# Mutating a minibinder against a DUF465 protein

The target is a bacterial DUF465 domain-containing protein.

Target sequence: MADDDLVQKLLEEDEGFRNLFSEHRQLDEKVAVLENSEDLSVAEELEIKQLKKLKLALKDKMQQKLKEFKKK

Starting binder: NLSKKEINKRFMELISIIIEYLIEAEEGENPELTRAFANIYIKDLYELIKEDPSLLERLKEKRDRLRDVDPKKAEAISEAIEEIEEMLKKD

In silico complex, binder last:
Amino acid sequence: MADDDLVQKLLEEDEGFRNLFSEHRQLDEKVAVLENSEDLSVAEELEIKQLKKLKLALKDKMQQKLKEFKKK
Amino acid sequence: NLSKKEINKRFMELISIIIEYLIEAEEGENPELTRAFANIYIKDLYELIKEDPSLLERLKEKRDRLRDVDPKKAEAISEAIEEIEEMLKKD
């Protein structure tokens, strides 16, 4: 509840956070498409792992911005 | 707007994403941001259910099928259903 409000406020106020959020959502959708496939190849499983590493990096950056916003 | 095929694809994608985030929020280090992601995707699913109300029954069926196979996923789906039903009551 309160956490949702802070994220929504950053989406409204911080263009960098919006860009990170948008990129993270795009990666979420790519991973979901791959994970819903019935016959994953070895290459697709590696792609999922690589995409999840990118998602984690973006999430860390967004979490840092959220922590900085809270200090205000 | 969306075809039936596109709605089904989006439904399956949203379920996968929501389950991942709700489980991560219970177990992970950054529950605030993770929960916020989950809530945004749950709202997206709510909007999709408004376009195709039969999706809510499909969601409940998936929850029921998973109760014995993967209780954590079933619990995540149950939480999403509760939030969606609450949003539907306000409509």

All structures and binding changes here are computed, not measured, and reflect how a structure prediction model rates each variant's interface.

## Round 1

With E13N/Y21H/E47L, the modelled interface improves greatly, and this variant becomes the running best. In the binder's first helix, Glu13 rested against target Ala32 and Val33; Asn13 keeps Ala32 and hydrogen-bonds to Asn36. Removing a negative charge beside this acidic stretch of the target may help. Binder His21 preserves tyrosine's hydrogen bond to target Asp28, while position 47 makes no lasting contact. No single mutation can take the credit.

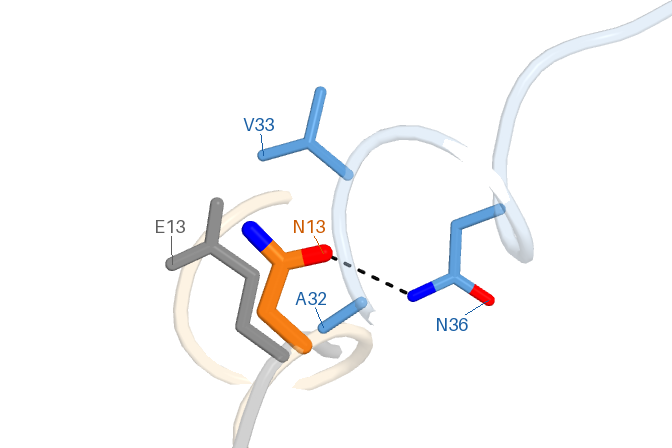
E13N beside target Ala32, Val33 and Asn36, with the old side chain gray, the new one orange and target residues blue. Here and below, any dashes link polar atoms that lie close in one sampled model; the text counts only contacts that most of the models share.

## Round 2

S16N/F37H/D44Q is predicted to weaken binding sharply. In the binder's second helix, Phe37 lay against target Phe21, His24, Arg25 and Met62. The more polar histidine loses Arg25 and probably suits this partly hydrophobic patch less well. Binder Gln44 also forfeits aspartate's salt bridge to Arg25, whereas Asn16 retains serine's hydrogen bond to target Asn36.

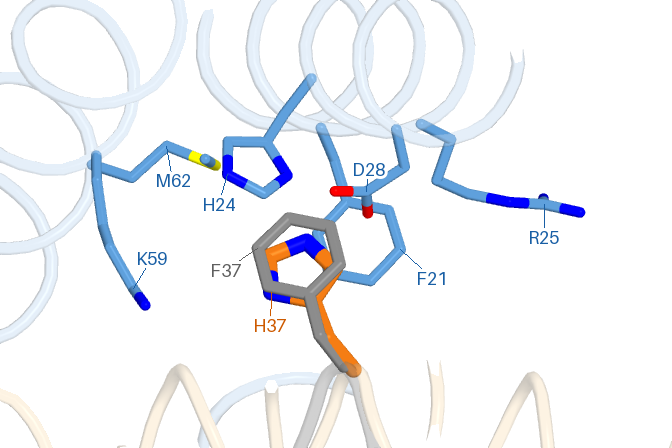
F37H among target Phe21, His24, Arg25 and Met62.

## Round 3

T34N/F37Y is predicted to be beneficial and is carried forward. Binder Tyr37 keeps phenylalanine's packing and adds a hydrogen bond to the backbone of target Phe21. Binder Asn34, like threonine, hydrogen-bonds to target Lys59, while neighboring Leu33 shifts from that lysine to target Phe17. Either the added bond or the more hydrophobic pairing could contribute.

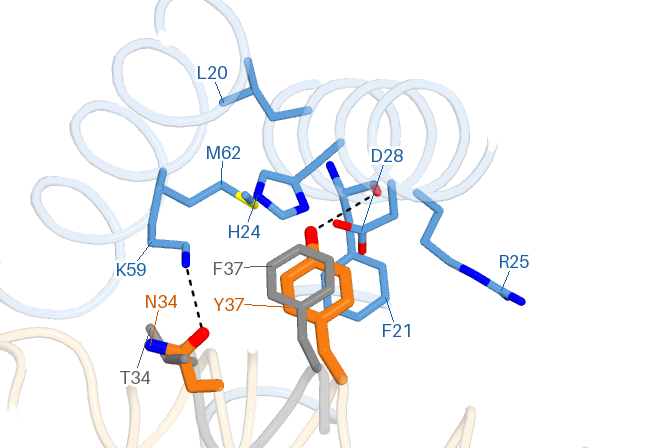
T34N/F37Y with target Phe21, His24, Lys59 and Met62.

## Round 4

N13Y/A36P is expected to reduce affinity substantially. Binder Tyr13 reaches target Glu29 but gives up the Asn36 hydrogen bond, and binder Arg10 loses its salt bridge to Glu29. Binder Pro36 adds target Asp4 to alanine's Val7 contact, but proline lacks a backbone amide hydrogen and may destabilize the second helix.

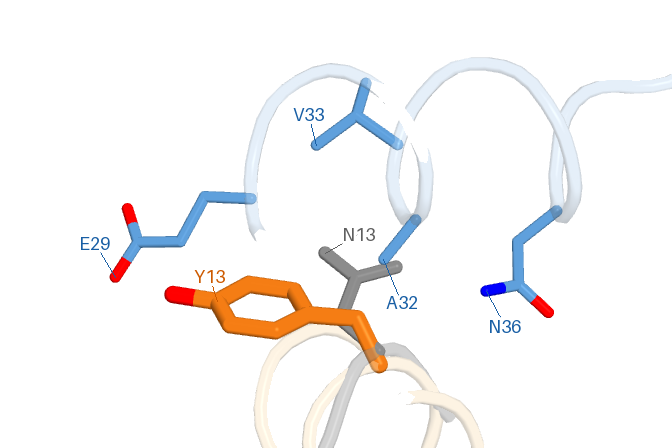
N13Y near target Glu29, Ala32, Val33 and Asn36.

## Round 5

I17R/E20D/L33Q is predicted to be strongly deleterious. The binder can no longer be placed reliably, so its new contacts are unknown. Previously, its Ile17 lay against target Asp28, Glu29 and Ala32, its Glu20 paired with target Lys55, and its Leu33 touched target Phe17, Met62 and Gln63. Making two hydrophobic anchors polar is a plausible cause.

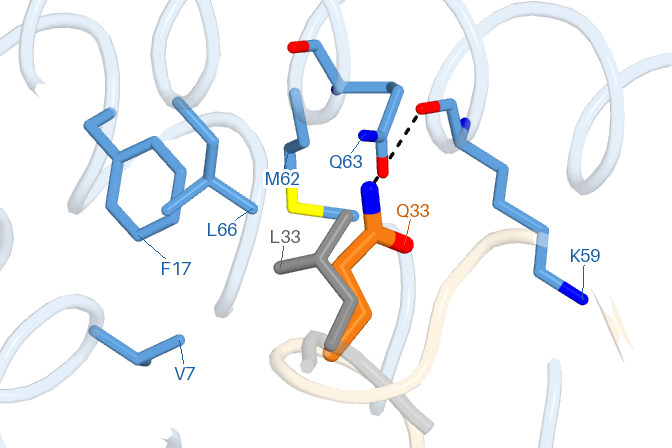
L33Q with target Phe17, Met62 and Gln63.

## Round 6

N30H/E32R is predicted to be neutral, so the running best stands. In the binder's loop, His30 adds a hydrogen bond to target Asp60. Binder Arg32 turns glutamate's likely repulsion of target Asp3 into a salt bridge but surrenders the bridge to Lys70. Binder Glu24 also loses target Lys59, so gains and losses may cancel.

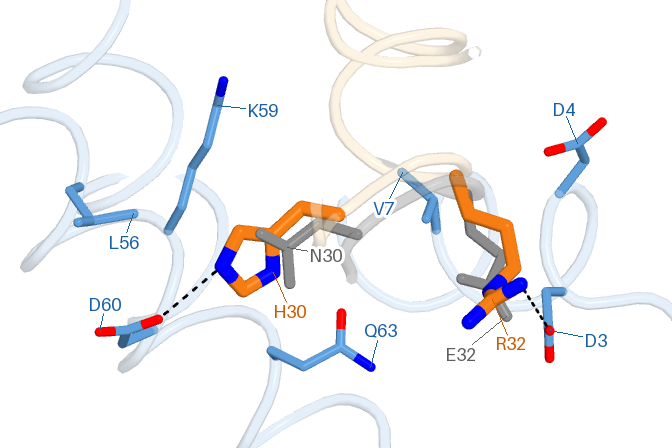
N30H/E32R near target Asp3, Lys59, Asp60 and Gln63.

## Round 7

After R10I/M12A/N13R/H21Y, the modelled interface deteriorates severely. Binder Ile10 cannot maintain arginine's salt bridge to target Glu29, and target Asn36 loses its hydrogen bonds to binder positions 12, 13 and 16. Binder Tyr21 still bonds to target Asp28, suggesting that the damage lies mainly earlier in the first helix.

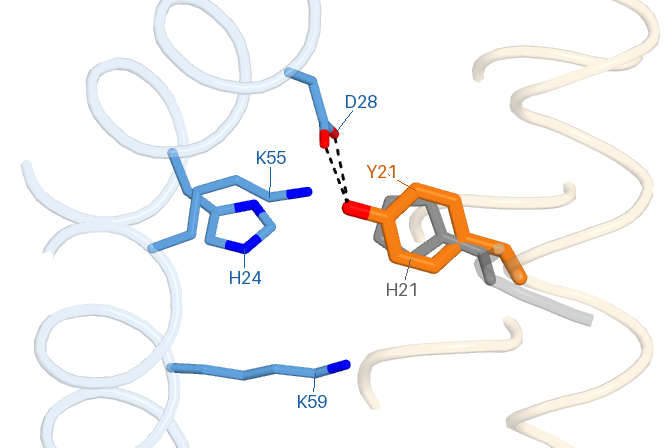
H21Y beside target His24, Asp28, Lys55 and Lys59.

## Round 8

E32W/L33S/Y37F is predicted to be very harmful. Binder Trp32 packs broadly but sacrifices the salt bridge to target Lys70, while Phe37 keeps its packing without tyrosine's hydrogen bond. Small, polar Ser33 abandons leucine's contacts with target Phe17, Met62 and Gln63. Together with round 5, this suggests that position 33 needs hydrophobic bulk.

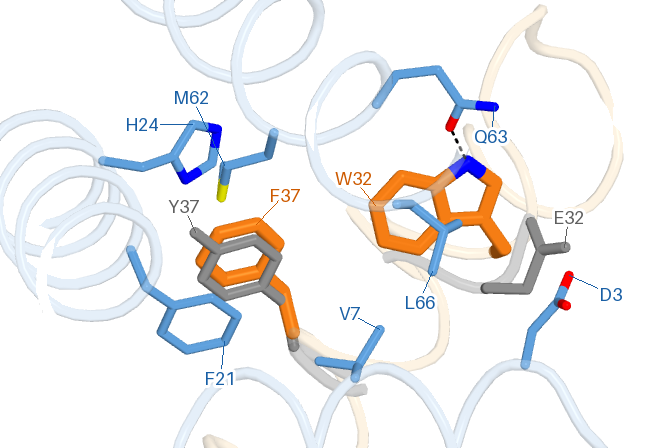
E32W/Y37F with target Asp3, Val7, Phe21 and Met62.

## Round 9

R10Q/I17M/I40V leaves the modelled interface essentially unchanged and is not kept. Binder Met17 touches the same target residues as isoleucine, and Val40 still meets target Phe21, as befits conservative hydrophobic substitutions. Binder Gln10 loses the salt bridge to target Glu29, which therefore appears dispensable.

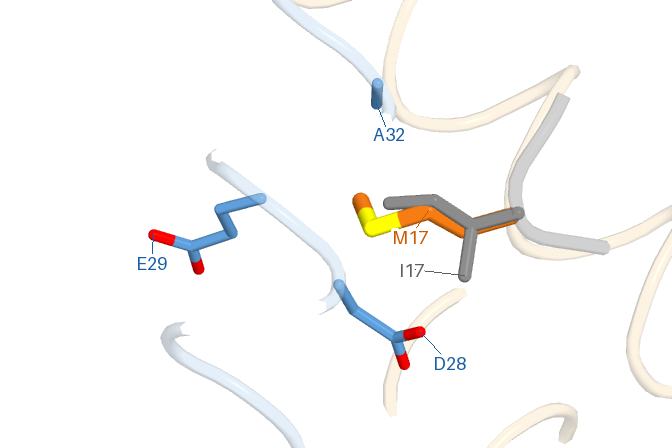
I17M against target Asp28, Glu29 and Ala32.

## Round 10

N13L/N30Y is predicted to be harmless but does not displace the running best. Binder Leu13 trades the hydrogen bond to target Asn36 for packing across Ala32, Val33 and Asn36. Binder Tyr30 additionally reaches target Leu56 and hydrogen-bonds to Asp60. These contacts may merely compensate for the lost bonding.

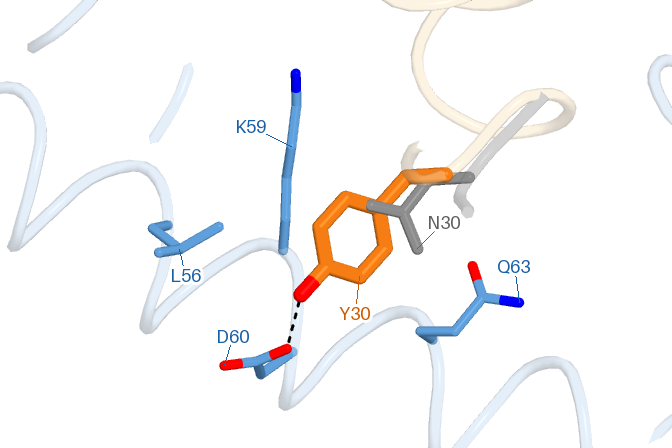
N30Y near target Leu56, Lys59, Asp60 and Gln63.

## Round 11

N13Y/Y41W is predicted to weaken binding. Binder Tyr13 hydrogen-bonds to target Glu29 instead of Asn36, and binder Ile17 loses contact with Glu29. In the binder's second helix, Trp41 preserves the hydrogen bond to target Asp28 and adds contact with Arg25. Tyr13 also featured in round 4, so its bulk is suspect, though never tested alone.

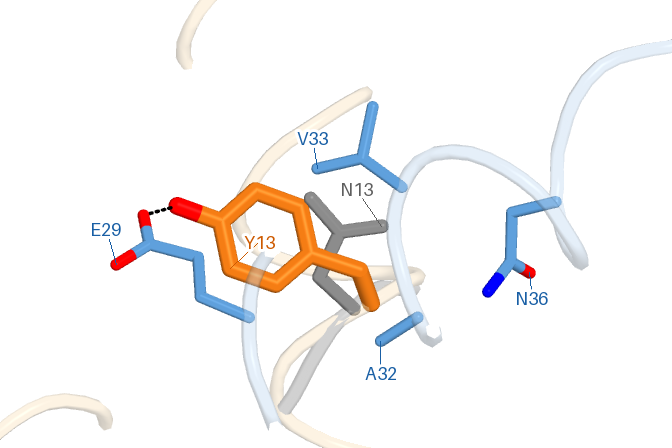
N13Y alongside target Glu29, Ala32, Val33 and Asn36.

## Round 12

With I17W/N30D/N34Q, the modelled interface deteriorates greatly. Binder Trp17 keeps isoleucine's partners, but its large ring may push the first helix away, since binder Met12 and Ser16 lose their hydrogen bonds to target Asn36. Target Lys59 gains a salt bridge from binder Asp30 but loses its hydrogen bond to position 34.

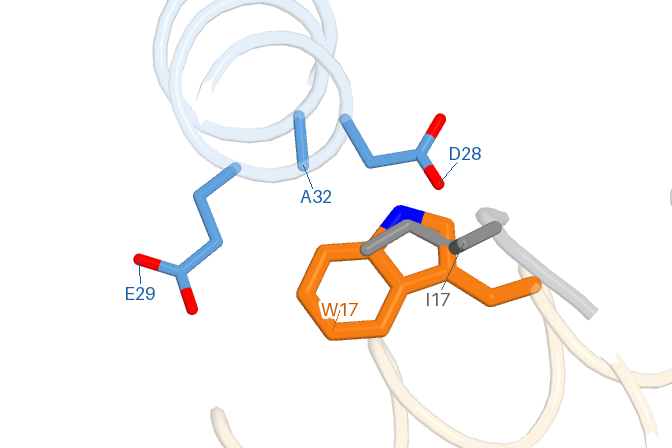
I17W beside target Asp28, Glu29 and Ala32.

## Round 13

N13T/H21Y/E24P/E29S is expected to reduce affinity sharply. Binder Pro24 removes a salt bridge to target Lys59 and may distort the first helix, while Thr13 lacks asparagine's hydrogen bond to target Asn36. Binder Tyr21 retains target Asp28, and loop position 29 only grazes the target before and after.

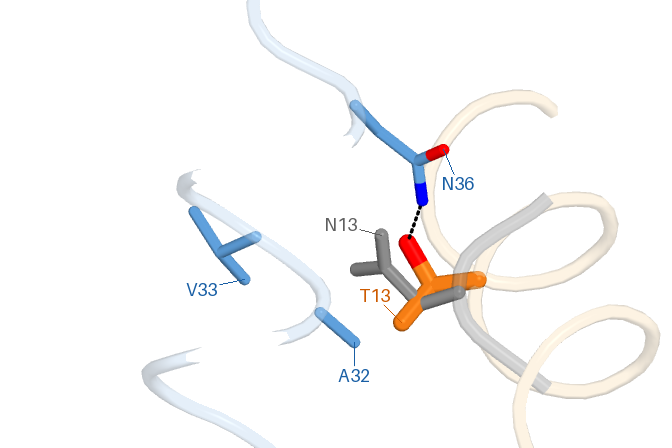
N13T near target Ala32, Val33 and Asn36.

## Round 14

N1S/Y37F/I40E/K89R is predicted to strengthen binding and gives the new running best. Binder Glu40 keeps isoleucine's contact with target Phe21 and adds a salt bridge to Arg25, a plausible source of the gain. Binder Phe37 retains the ring's packing, so tyrosine's hydrogen bond seems unnecessary. Binder positions 1 and 89 make no stable target contact.

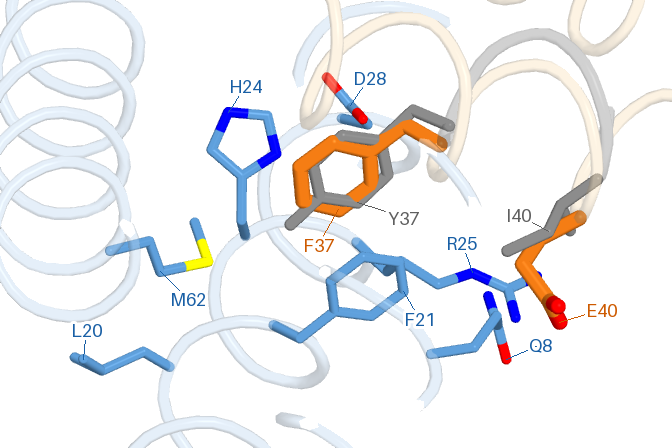
Y37F/I40E among target Phe21, His24, Arg25 and Met62.

## Round 15

R35M/Y41S/K62V is expected to enhance affinity and is retained. In the binder's second helix, Arg35 had no lasting partner, whereas flexible, hydrophobic Met35 lies against target Met1 and Ala2. Binder Glu32 also loses its like-charge contact with target Asp3. These changes may outweigh the loss of binder Tyr41's hydrogen bond to target Asp28 and Glu40's bridge to target Arg25. Binder position 62 stays outside the interface.

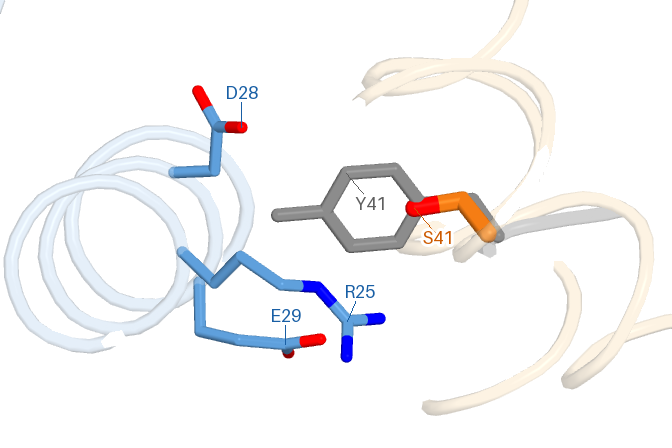
Y41S beside target Arg25, Asp28 and Glu29.

## Round 16

N30D/F37V/E40I is predicted to be deleterious. Binder Val37 reaches only target Phe21, losing His24, Arg25 and Met62, probably because it is too small to replace a ring. Binder Asp30 keeps the hydrogen bond to target Gln63 but loses Lys59, while Ile40 has the same partners as glutamate.

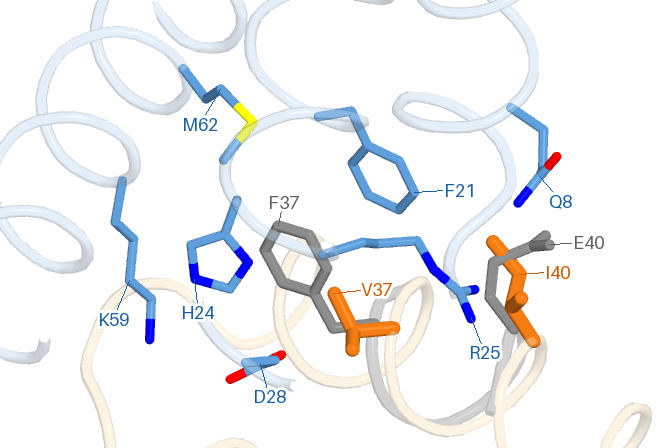
F37V/E40I with target Phe21, His24, Arg25 and Met62.

## What the target wants

The best design comes from round 15 and accumulates the mutations of rounds 1, 3, 14 and 15, with position 37 returning to phenylalanine. Its interface is confidently modelled and greatly improved over the start.

Final binder: SLSKKEINKRFMNLISIIIEHLIEAEEGENPELNMAFANESIKDLYLLIKEDPSLLERLKEVRDRLRDVDPKKAEAISEAIEEIEEMLRKD

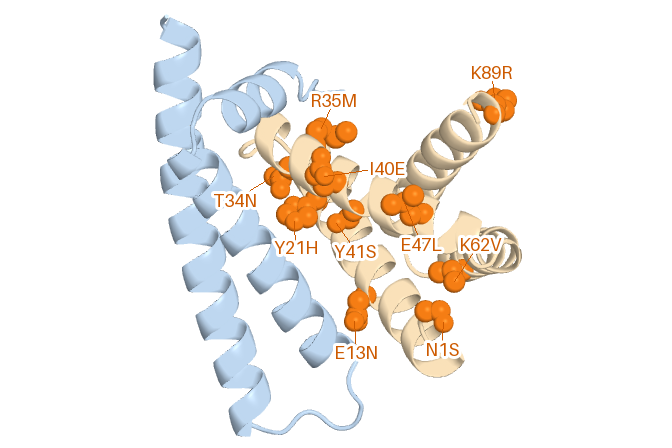
The final complex, with the target pale blue, the binder pale orange and side chains that differ from the start as orange spheres.

Because mutations always came in groups, individual preferences are inferences. The predictions favor a hydrophobic core on the binder: leucine at 33 against target Phe17 and Met62, phenylalanine or tyrosine at 37 against target Phe21 and His24, and isoleucine or methionine at 17 against target Ala32.

Around this core, they favor binder Asn13 and Ser16 bonding to target Asn36 (though Leu13 appears tolerated), and binder His21 bonding to target Asp28. The binder's acidic Glu24, Glu32 and Asp44 complement target Lys59, Lys70 and Arg25, respectively. Binder Met35 and Glu40 may add support, while Tyr41 seems expendable.

The predictions disfavor designs with polar residues at binder position 33, histidine or valine at 37, tyrosine or arginine at 13, tryptophan or arginine at 17, or proline in either contacting helix.